# Nanobody design review: ubiquitin-like domain-containing protein

The target is a eukaryotic ubiquitin-like domain-containing protein.

Target sequence: MLIKVRTLTGKEIELDIEPDYKVHKIKERVEEKEGIPPAQQRLIFGGKQMADDKAASEYNLEGGATLHLVLALRGGR

Starting nanobody: QVQLVESGGGVVQAGGSLRLSCAASGSGVKIFEMAWYRQAPGNVRRLVAAISLVFGDTNYEDSVRGRFTISRDNAENTVSLQMNSLKPEDTAIYYCNVRFLKRGTVHAEDSWGQGTQVTVSS

Computed backbone of the complex, before any changes:
């Protein structure tokens, strides 16, 4: 199914995914296109942050869905 | 392209408090995170605290957890760092940092303030 990942500034990244993809794999597809490591990605659908270990089907993703990408908060060192 | 205005530094005795403020602005960008870093003499600049302007969640360096609080102010793109129970080890130049996206991009850029001196005397 084709989905879009949209940034805070409105840029959209189109992905072709399967319903059994884990969210982490969706983040890997974003990395392949844009070079953002999965650990730096927060994906939001339906107002909720998506968990890496859940499948796309668990969020009821369908073709034409839009996910929102927000970059992860920096950690201290 | 992004403007930062820092305030609130100074000299204080150990056990005292200071409040730092940072206001950020810029056209054609979406500011989504603000943070404070500090640099003590002879050391690298290190993160002190960060806050998401999207979700409001925070991260802190372990040495300041429970003593420092980063928060968003009512003014747009403005954050404060409340520093309580200050120790001489907190003496450093404190820098505001903002992360932003330019329109049509996915990679974050950042910008730094000029820094403000915090000195904690014993």
């Amino acid at each position: 199914m084709l989905i879009k990942v949209r940034t805070l500034t409105g840029k959209e990244i189109e992905l072709d995914i399967e319903p059994d993809y884990k969210v982490h794999k969706i983040k890997e597809r974003v990395e392949e296109k844009e070079g953002i490591p999965p650990a730096q990605q927060r994906l939001i659908f339906g107002g909720k942050q998506m968990a890496d270990d859940k499948a796309a089907s668990e969020y009821n993703l369908e073709g034409g869905a839009t996910l929102h990408l927000v970059l992860a908060l920096r950690g201290g060192r | 392209q992004v403007q930062l205005v820092e305030s609130g530094g100074g000299v204080v005795q150990a056990g005292g408090s200071l409040r730092l403020s940072c206001a950020a602005s810029g056209s054609g960008v979406k500011i989504f995170e603000m943070a404070w870093y500090r640099q003590a003499p002879g050391n690298v600049r290190r993160l002190v605290a960060a806050i998401s302007l999207v979700f409001g969640d925070t991260n802190y360096e372990d040495s300041v957890r429970g003593r420092f609080t980063i928060s968003r102010d009512n003014a747009e793109n403005t954050v404060s760092l409340q520093m309580n129970s200050l120790k001489p080890e907190d003496t450093a130049i404190y820098y505001c940092n903002v992360r932003f996206l330019k329109r049509g991009t996915v990679h974050a850029e950042d910008s730094w303030g000029q820094g403000t001196q915090v000195t904690v005397s014993s």

All structures and all effects of sequence changes described here are computed predictions, not measurements.

1. The first candidate combines F32W in CDR1 with F55H in CDR2. In the starting nanobody, Phe32 rests against the target's Leu8 and Leu71, and Phe55 against its Arg42, Ile44 and Val70. Given these swaps, the variant is expected to fall far short of the starting design in binding. No reliable bound arrangement emerges. Tryptophan may be too bulky, or histidine too polar, for this largely hydrophobic surface, but their effects cannot be separated.

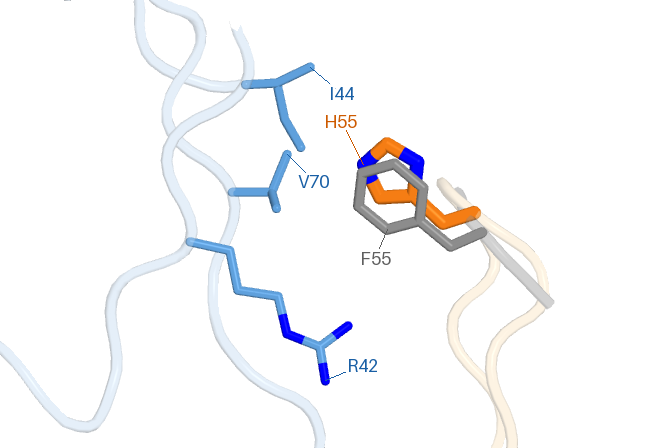
F55H is shown with the old side chain in gray, the new one in orange, and target Arg42, Ile44 and Val70 in blue. Each close-up shows one of several predicted models, with close polar atoms joined by dashes; only those that persist from model to model count as bonds in the text.

2. R99V replaces a CDR3 arginine that hydrogen-bonds to the backbone of target Ala72 and lies against target Arg74, despite their like charges. With R99V, the binder is predicted to hold the target far less tightly. The complex cannot be placed with confidence. Arginine's reach and hydrogen bond probably outweigh any repulsion, and valine supplies neither.

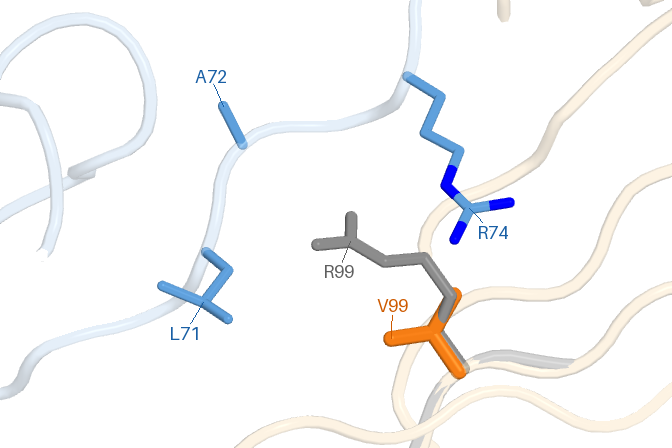
R99V is overlaid on the earlier design's pose beside target Leu71, Ala72 and Arg74.

3. V106I enlarges a CDR3 valine seated among target Thr7, Lys11, Glu34 and Ile36. The call for V106I is that predicted binding is flat, so the starting design remains the running best. Isoleucine reaches target Leu69 but gives up Lys11, while binder His107 loses contact with target Gly35. The gain and losses may cancel.

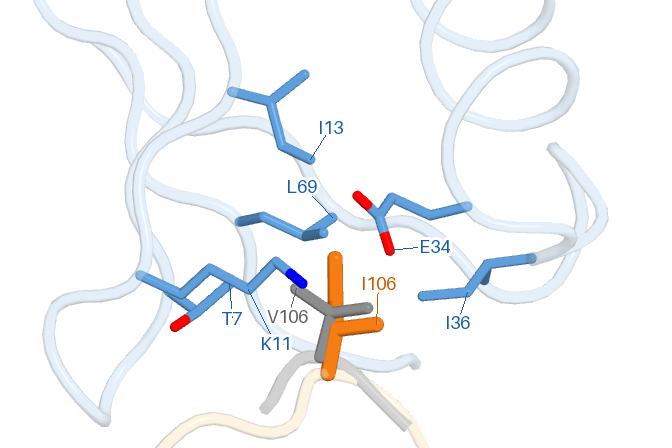
V106I is shown among target Thr7, Lys11, Ile13, Glu34, Ile36 and Leu69.

4. R103I changes a CDR3 arginine that only grazes target Thr9. The R103I variant is predicted to bind about as well as the running best and is not kept. Isoleucine sits more fully against that threonine, but the added contact seems to be worth little.

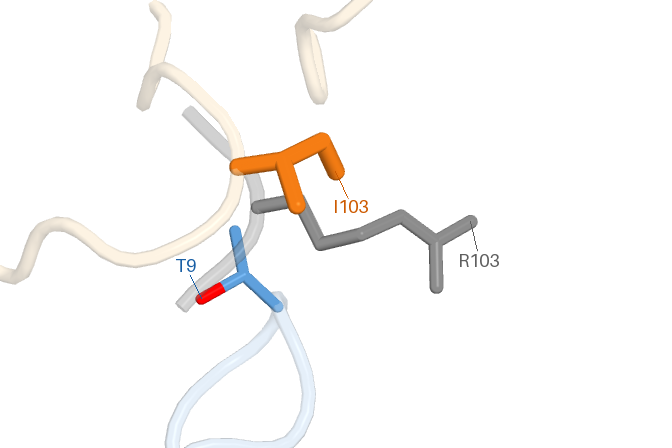
R103I is shown beside target Thr9.

5. This candidate pairs V54E in CDR2 with N97G in CDR3. Binder Val54 contacts target Leu8 and Val70, and binder Asn97 hydrogen-bonds to target Arg74. Given both swaps, the variant is expected to bind far more weakly than the running best. Its position on the target is uncertain. A charge against hydrophobic residues and a lost hydrogen bond are both plausible causes.

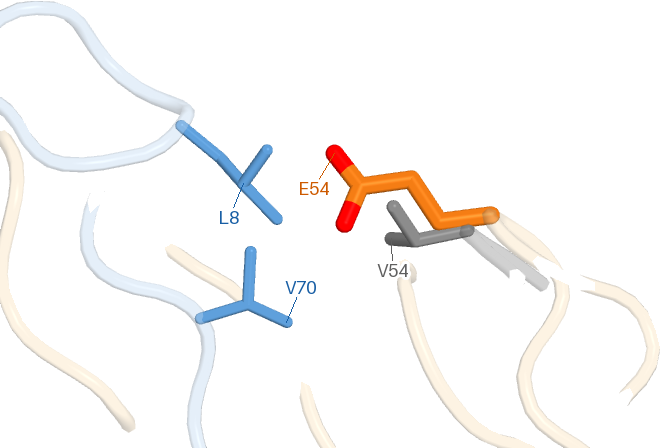
V54E is overlaid on the earlier design's pose near target Leu8 and Val70.

6. G104N adds a side chain to a CDR3 glycine that lightly brushes target Thr9 and Lys11. With G104N, the binder is predicted to grip the target more tightly, and this becomes the running best. The Asn104 backbone hydrogen-bonds to the backbone and side chain of target Thr9, while its side chain lies against target Lys11 and bonds to that residue's backbone. These bonds likely anchor the loop, outweighing a lost contact between binder His107 and target Gly35.

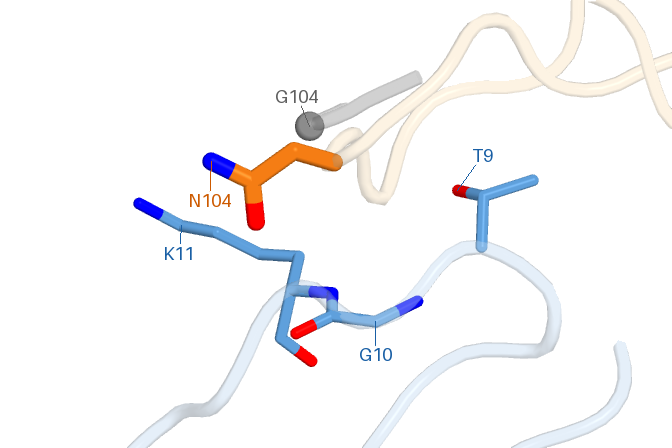
G104N is shown with target Thr9, Gly10 and Lys11.

7. V106I returns, now in the CDR3 that carries Asn104. The valine still touches target Thr7, Lys11, Glu34 and Ile36. The call this time is that predicted binding is sharply up, and the swap joins the running best. Isoleucine again trades target Lys11 for Leu69, but binder His107 now gains contact with target Ile36. Asn104 may hold the loop where the larger side chain fits well, which would explain why the same swap was neutral without it.

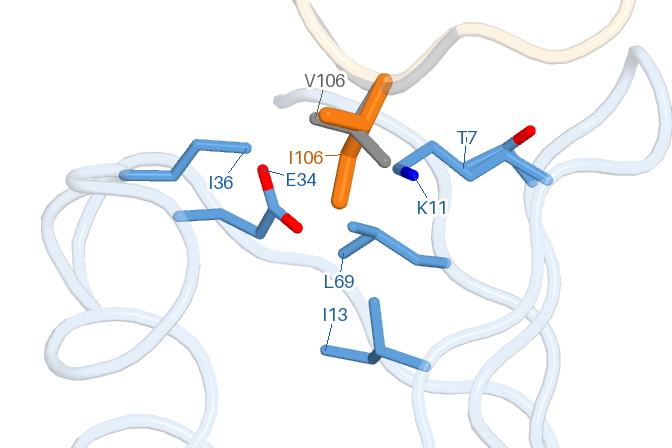
V106I is shown with target Thr7, Lys11, Ile13, Glu34, Ile36 and Leu69.

8. S52H and D57S both alter CDR2. Binder Ser52 hardly reaches target Arg42 and Leu73, while binder Asp57 forms a salt bridge with that arginine. The double variant is predicted to bind better, and both swaps carry forward. His52 hydrogen-bonds to the backbone of target Leu71 and nestles against Ala72 and Leu73, whereas Ser57 only skims target Leu73 and Arg77. Binder Asn59 shifts from target Leu73 and Arg74 to Arg77, and framework Tyr37 loses its bond to target Arg74. Histidine's contacts may repay these losses and the missing salt bridge, though neither swap is tested alone.

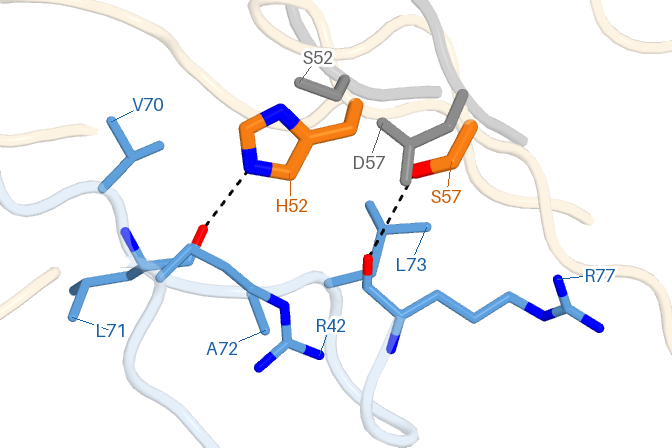
S52H and D57S are shown with target Arg42, Val70, Leu71, Ala72, Leu73 and Arg77.

9. F55S in CDR2 comes with D110I in CDR3. Binder Phe55 covers target Arg42, Ile44 and Val70, and binder Asp110 makes a salt bridge to target Arg74. Given this pair, the variant is expected to trail the running best in binding by a wide margin. No trustworthy complex results. Losing the aromatic cover, the charge pairing or both could account for this.

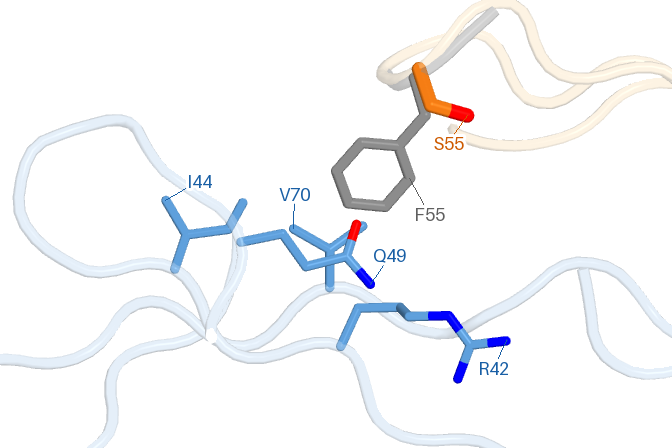
F55S is overlaid on the earlier design's pose with target Arg42, Ile44, Gln49 and Val70.

10. T105A trims a CDR3 threonine whose backbone hydrogen-bonds to target Thr7 and Thr9. With T105A, the modelled binder appears to hold about as tightly, and the running best stands. Alanine keeps the same bonds, suggesting that the main chain does the work here.

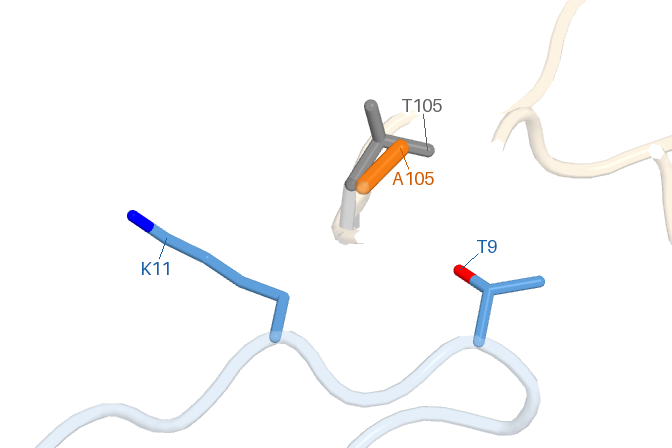
T105A is shown near target Thr9 and Lys11.

11. N59Q in CDR2 is paired with T105W in CDR3. Binder Asn59 leans on target Arg77, and binder Thr105 makes its backbone bonds to target Thr7 and Thr9. The call for this pair is that predicted binding is steeply down. Gln59 meets target Gly75 instead, and Trp105 loses the backbone bonds, keeping only glancing contact. Binder Tyr37 regains its bond to target Arg74, but binder Glu33 loses its salt bridge and Asn97 its hydrogen bond to that residue, and binder Phe32 leaves target Leu8. Tryptophan's bulk may displace the loop and shift the interface, though glutamine could contribute.

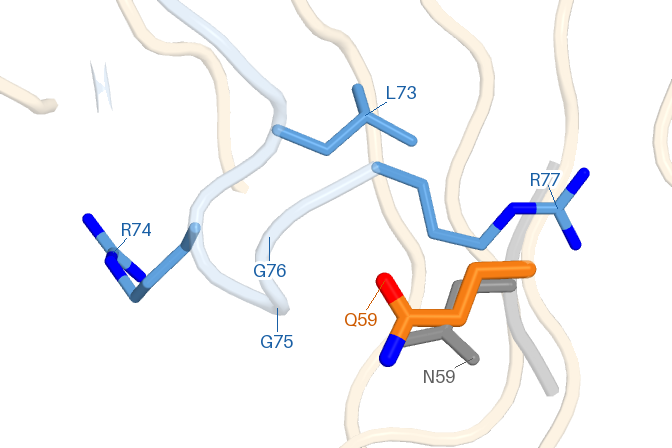
N59Q is shown beside the target stretch from Leu73 to Arg77.

12. F32Y in CDR1 accompanies R103K in CDR3. Binder Phe32 contacts target Leu8 and Leu71, while binder Arg103 just brushes target Thr9. This variant is predicted to bind worse than the running best. Lys103 is as peripheral as the arginine, but Tyr32 keeps only target Leu71, and binder Arg99 loses its bond to target Ala72. These changes point toward the tyrosine without isolating it.

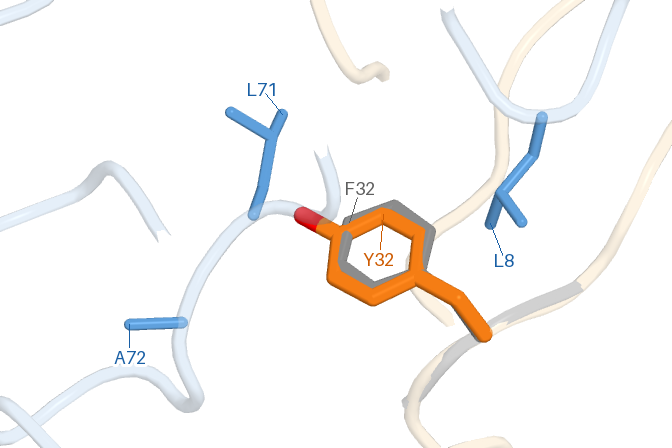
F32Y is shown with target Leu8, Leu71 and Ala72.

13. H52F replaces the CDR2 histidine that bonds to the backbone of target Leu71 and touches Ala72 and Leu73. Given H52F, the variant is expected to fall far short of the running best in binding. Its bound arrangement is unresolved. Phenylalanine is somewhat larger and cannot make that hydrogen bond, so the site probably needs histidine's polarity or compact fit.

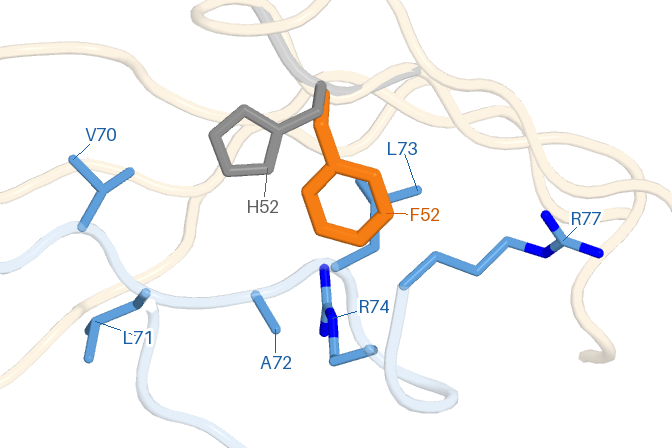
H52F is overlaid on the earlier design's pose near target Val70 through Arg74, and Arg77.

14. V54R in CDR2 is combined with R99Q in CDR3. Binder Val54 sits against target Leu8 and Val70, and binder Arg99 engages target Ala72 and Arg74. With these swaps, the binder is predicted to attach far less tightly. There is no dependable structure to inspect. Either swap could be responsible, since earlier candidates that put a charge at position 54 or removed Arg99 fare similarly.

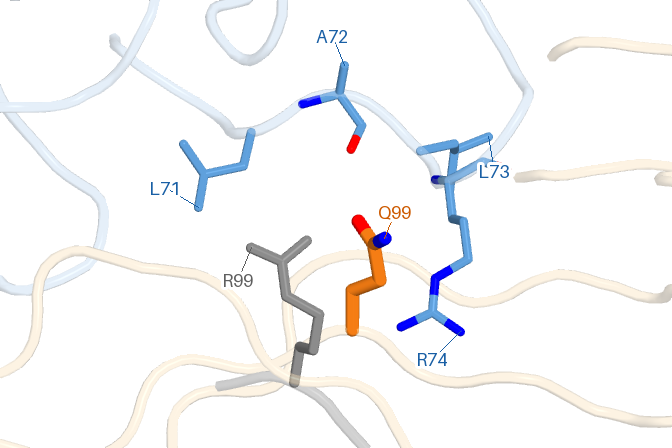
R99Q is shown with target Leu71, Ala72, Leu73 and Arg74.

15. R103Q removes the charge from the CDR3 arginine at the fringe of target Thr9. The call for R103Q is that computed binding is essentially level, and the swap is not kept. Glutamine makes the same faint contact, so the charge seems dispensable.

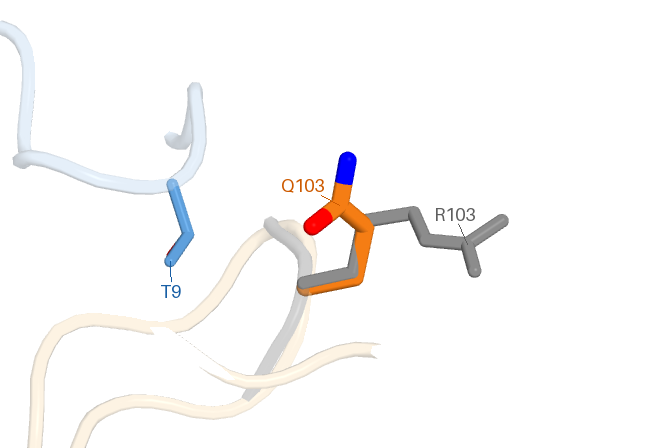
R103Q is shown next to target Thr9.

16. F55Y adds a hydroxyl to the CDR2 ring lying over target Arg42, Ile44 and Val70. The F55Y variant is predicted to bind worse than the running best. Tyrosine touches the same residues, so the contacts do not explain the drop. One possibility is the cost of partly burying a polar group.

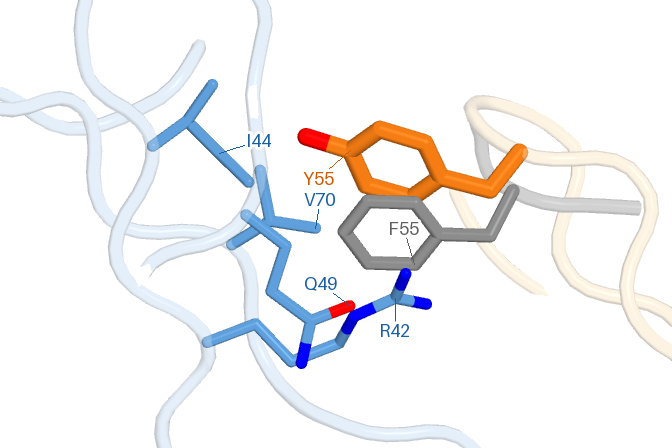
F55Y is shown with target Arg42, Ile44, Gln49 and Val70.

17. F32Y is now tried alone, at the CDR1 ring that spans target Leu8 and Leu71. Given F32Y, the variant is expected to fall short of the running best in binding. Tyr32 again loses target Leu8, and binder Arg99 again loses its bond to target Ala72. Tyrosine is therefore enough to cause these changes, perhaps because accommodating its hydroxyl moves the ring.

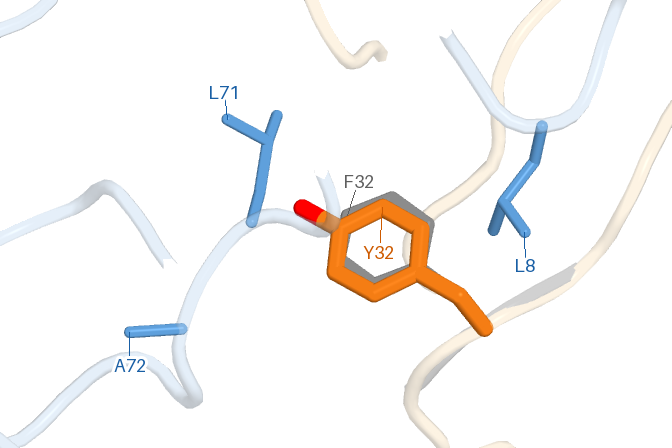
F32Y is shown beside target Leu8, Leu71 and Ala72.

18. R103F puts an aromatic ring in place of the CDR3 arginine that skims target Thr9. With R103F, the binder is predicted to hold about as tightly, leaving the running best unchanged. Phenylalanine also scarcely meets that threonine, consistent with a side chain that contributes little to the interface.

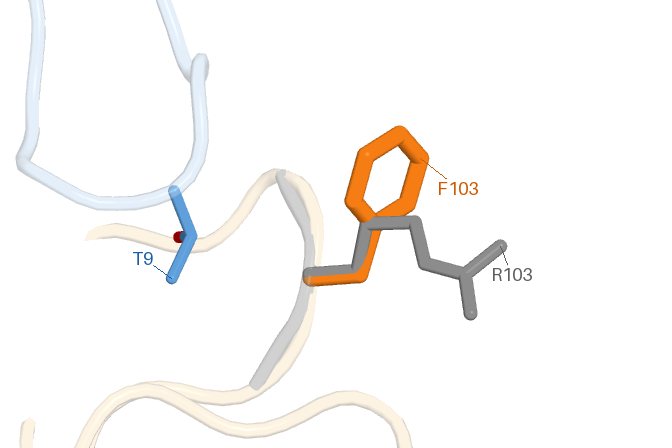
R103F is shown near target Thr9.

The best design overall is candidate 8, which carries S52H, D57S, G104N and V106I. Its interface is modelled with confidence, and it is predicted to bind far better than the starting nanobody.

Final sequence: QVQLVESGGGVVQAGGSLRLSCAASGSGVKIFEMAWYRQAPGNVRRLVAAIHLVFGSTNYEDSVRGRFTISRDNAENTVSLQMNSLKPEDTAIYYCNVRFLKRNTIHAEDSWGQGTQVTVSS

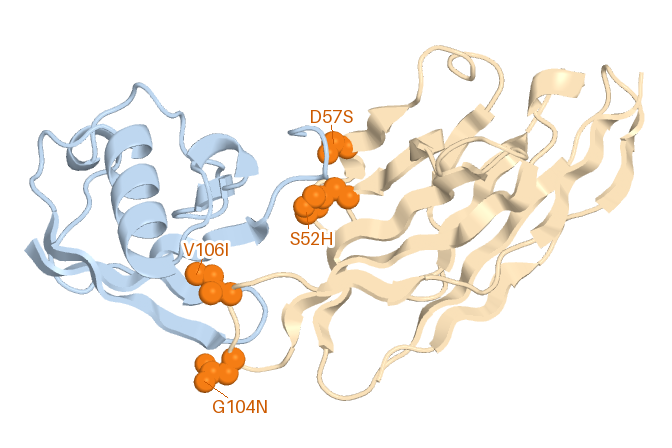
The final complex is shown with the target in pale blue, the binder in pale orange and the side chains that differ from the start as orange spheres.

The predictions favor nonpolar side chains over the target's hydrophobic patch of Leu8, Ile44, Val70 and Leu71. Binder Phe32, Val54 and Phe55 provide that cover. Even tyrosine in place of either phenylalanine weakens predicted binding. Charge at position 54 also looks unfavorable, although it is tested only alongside other swaps.

Along the target's tail, from Leu71 to Arg77, the predictions favor hydrogen-bond partners for the backbone and acidic or polar partners for Arg74. Binder His52 and Arg99 bond to the backbone, and the nonpolar replacement tried at each is very costly. Binder Glu33, Asn97 and Asp110 engage target Arg74 and look worth preserving, though none is tested alone. The salt bridge from binder Asp57 can be given up, at least when His52 comes with the change.

In CDR3, the predictions favor Asn104 bonded to the target's Thr9 to Lys11 turn, together with Ile106 against target Ile36 and Leu69. The isoleucine helps only once the asparagine is present. Binder position 105 appears to work through its backbone, so threonine or alanine suits it and bulk is suspect. Binder position 103 accepts aliphatic, polar and aromatic side chains, with no clear gain in predicted binding from any of them.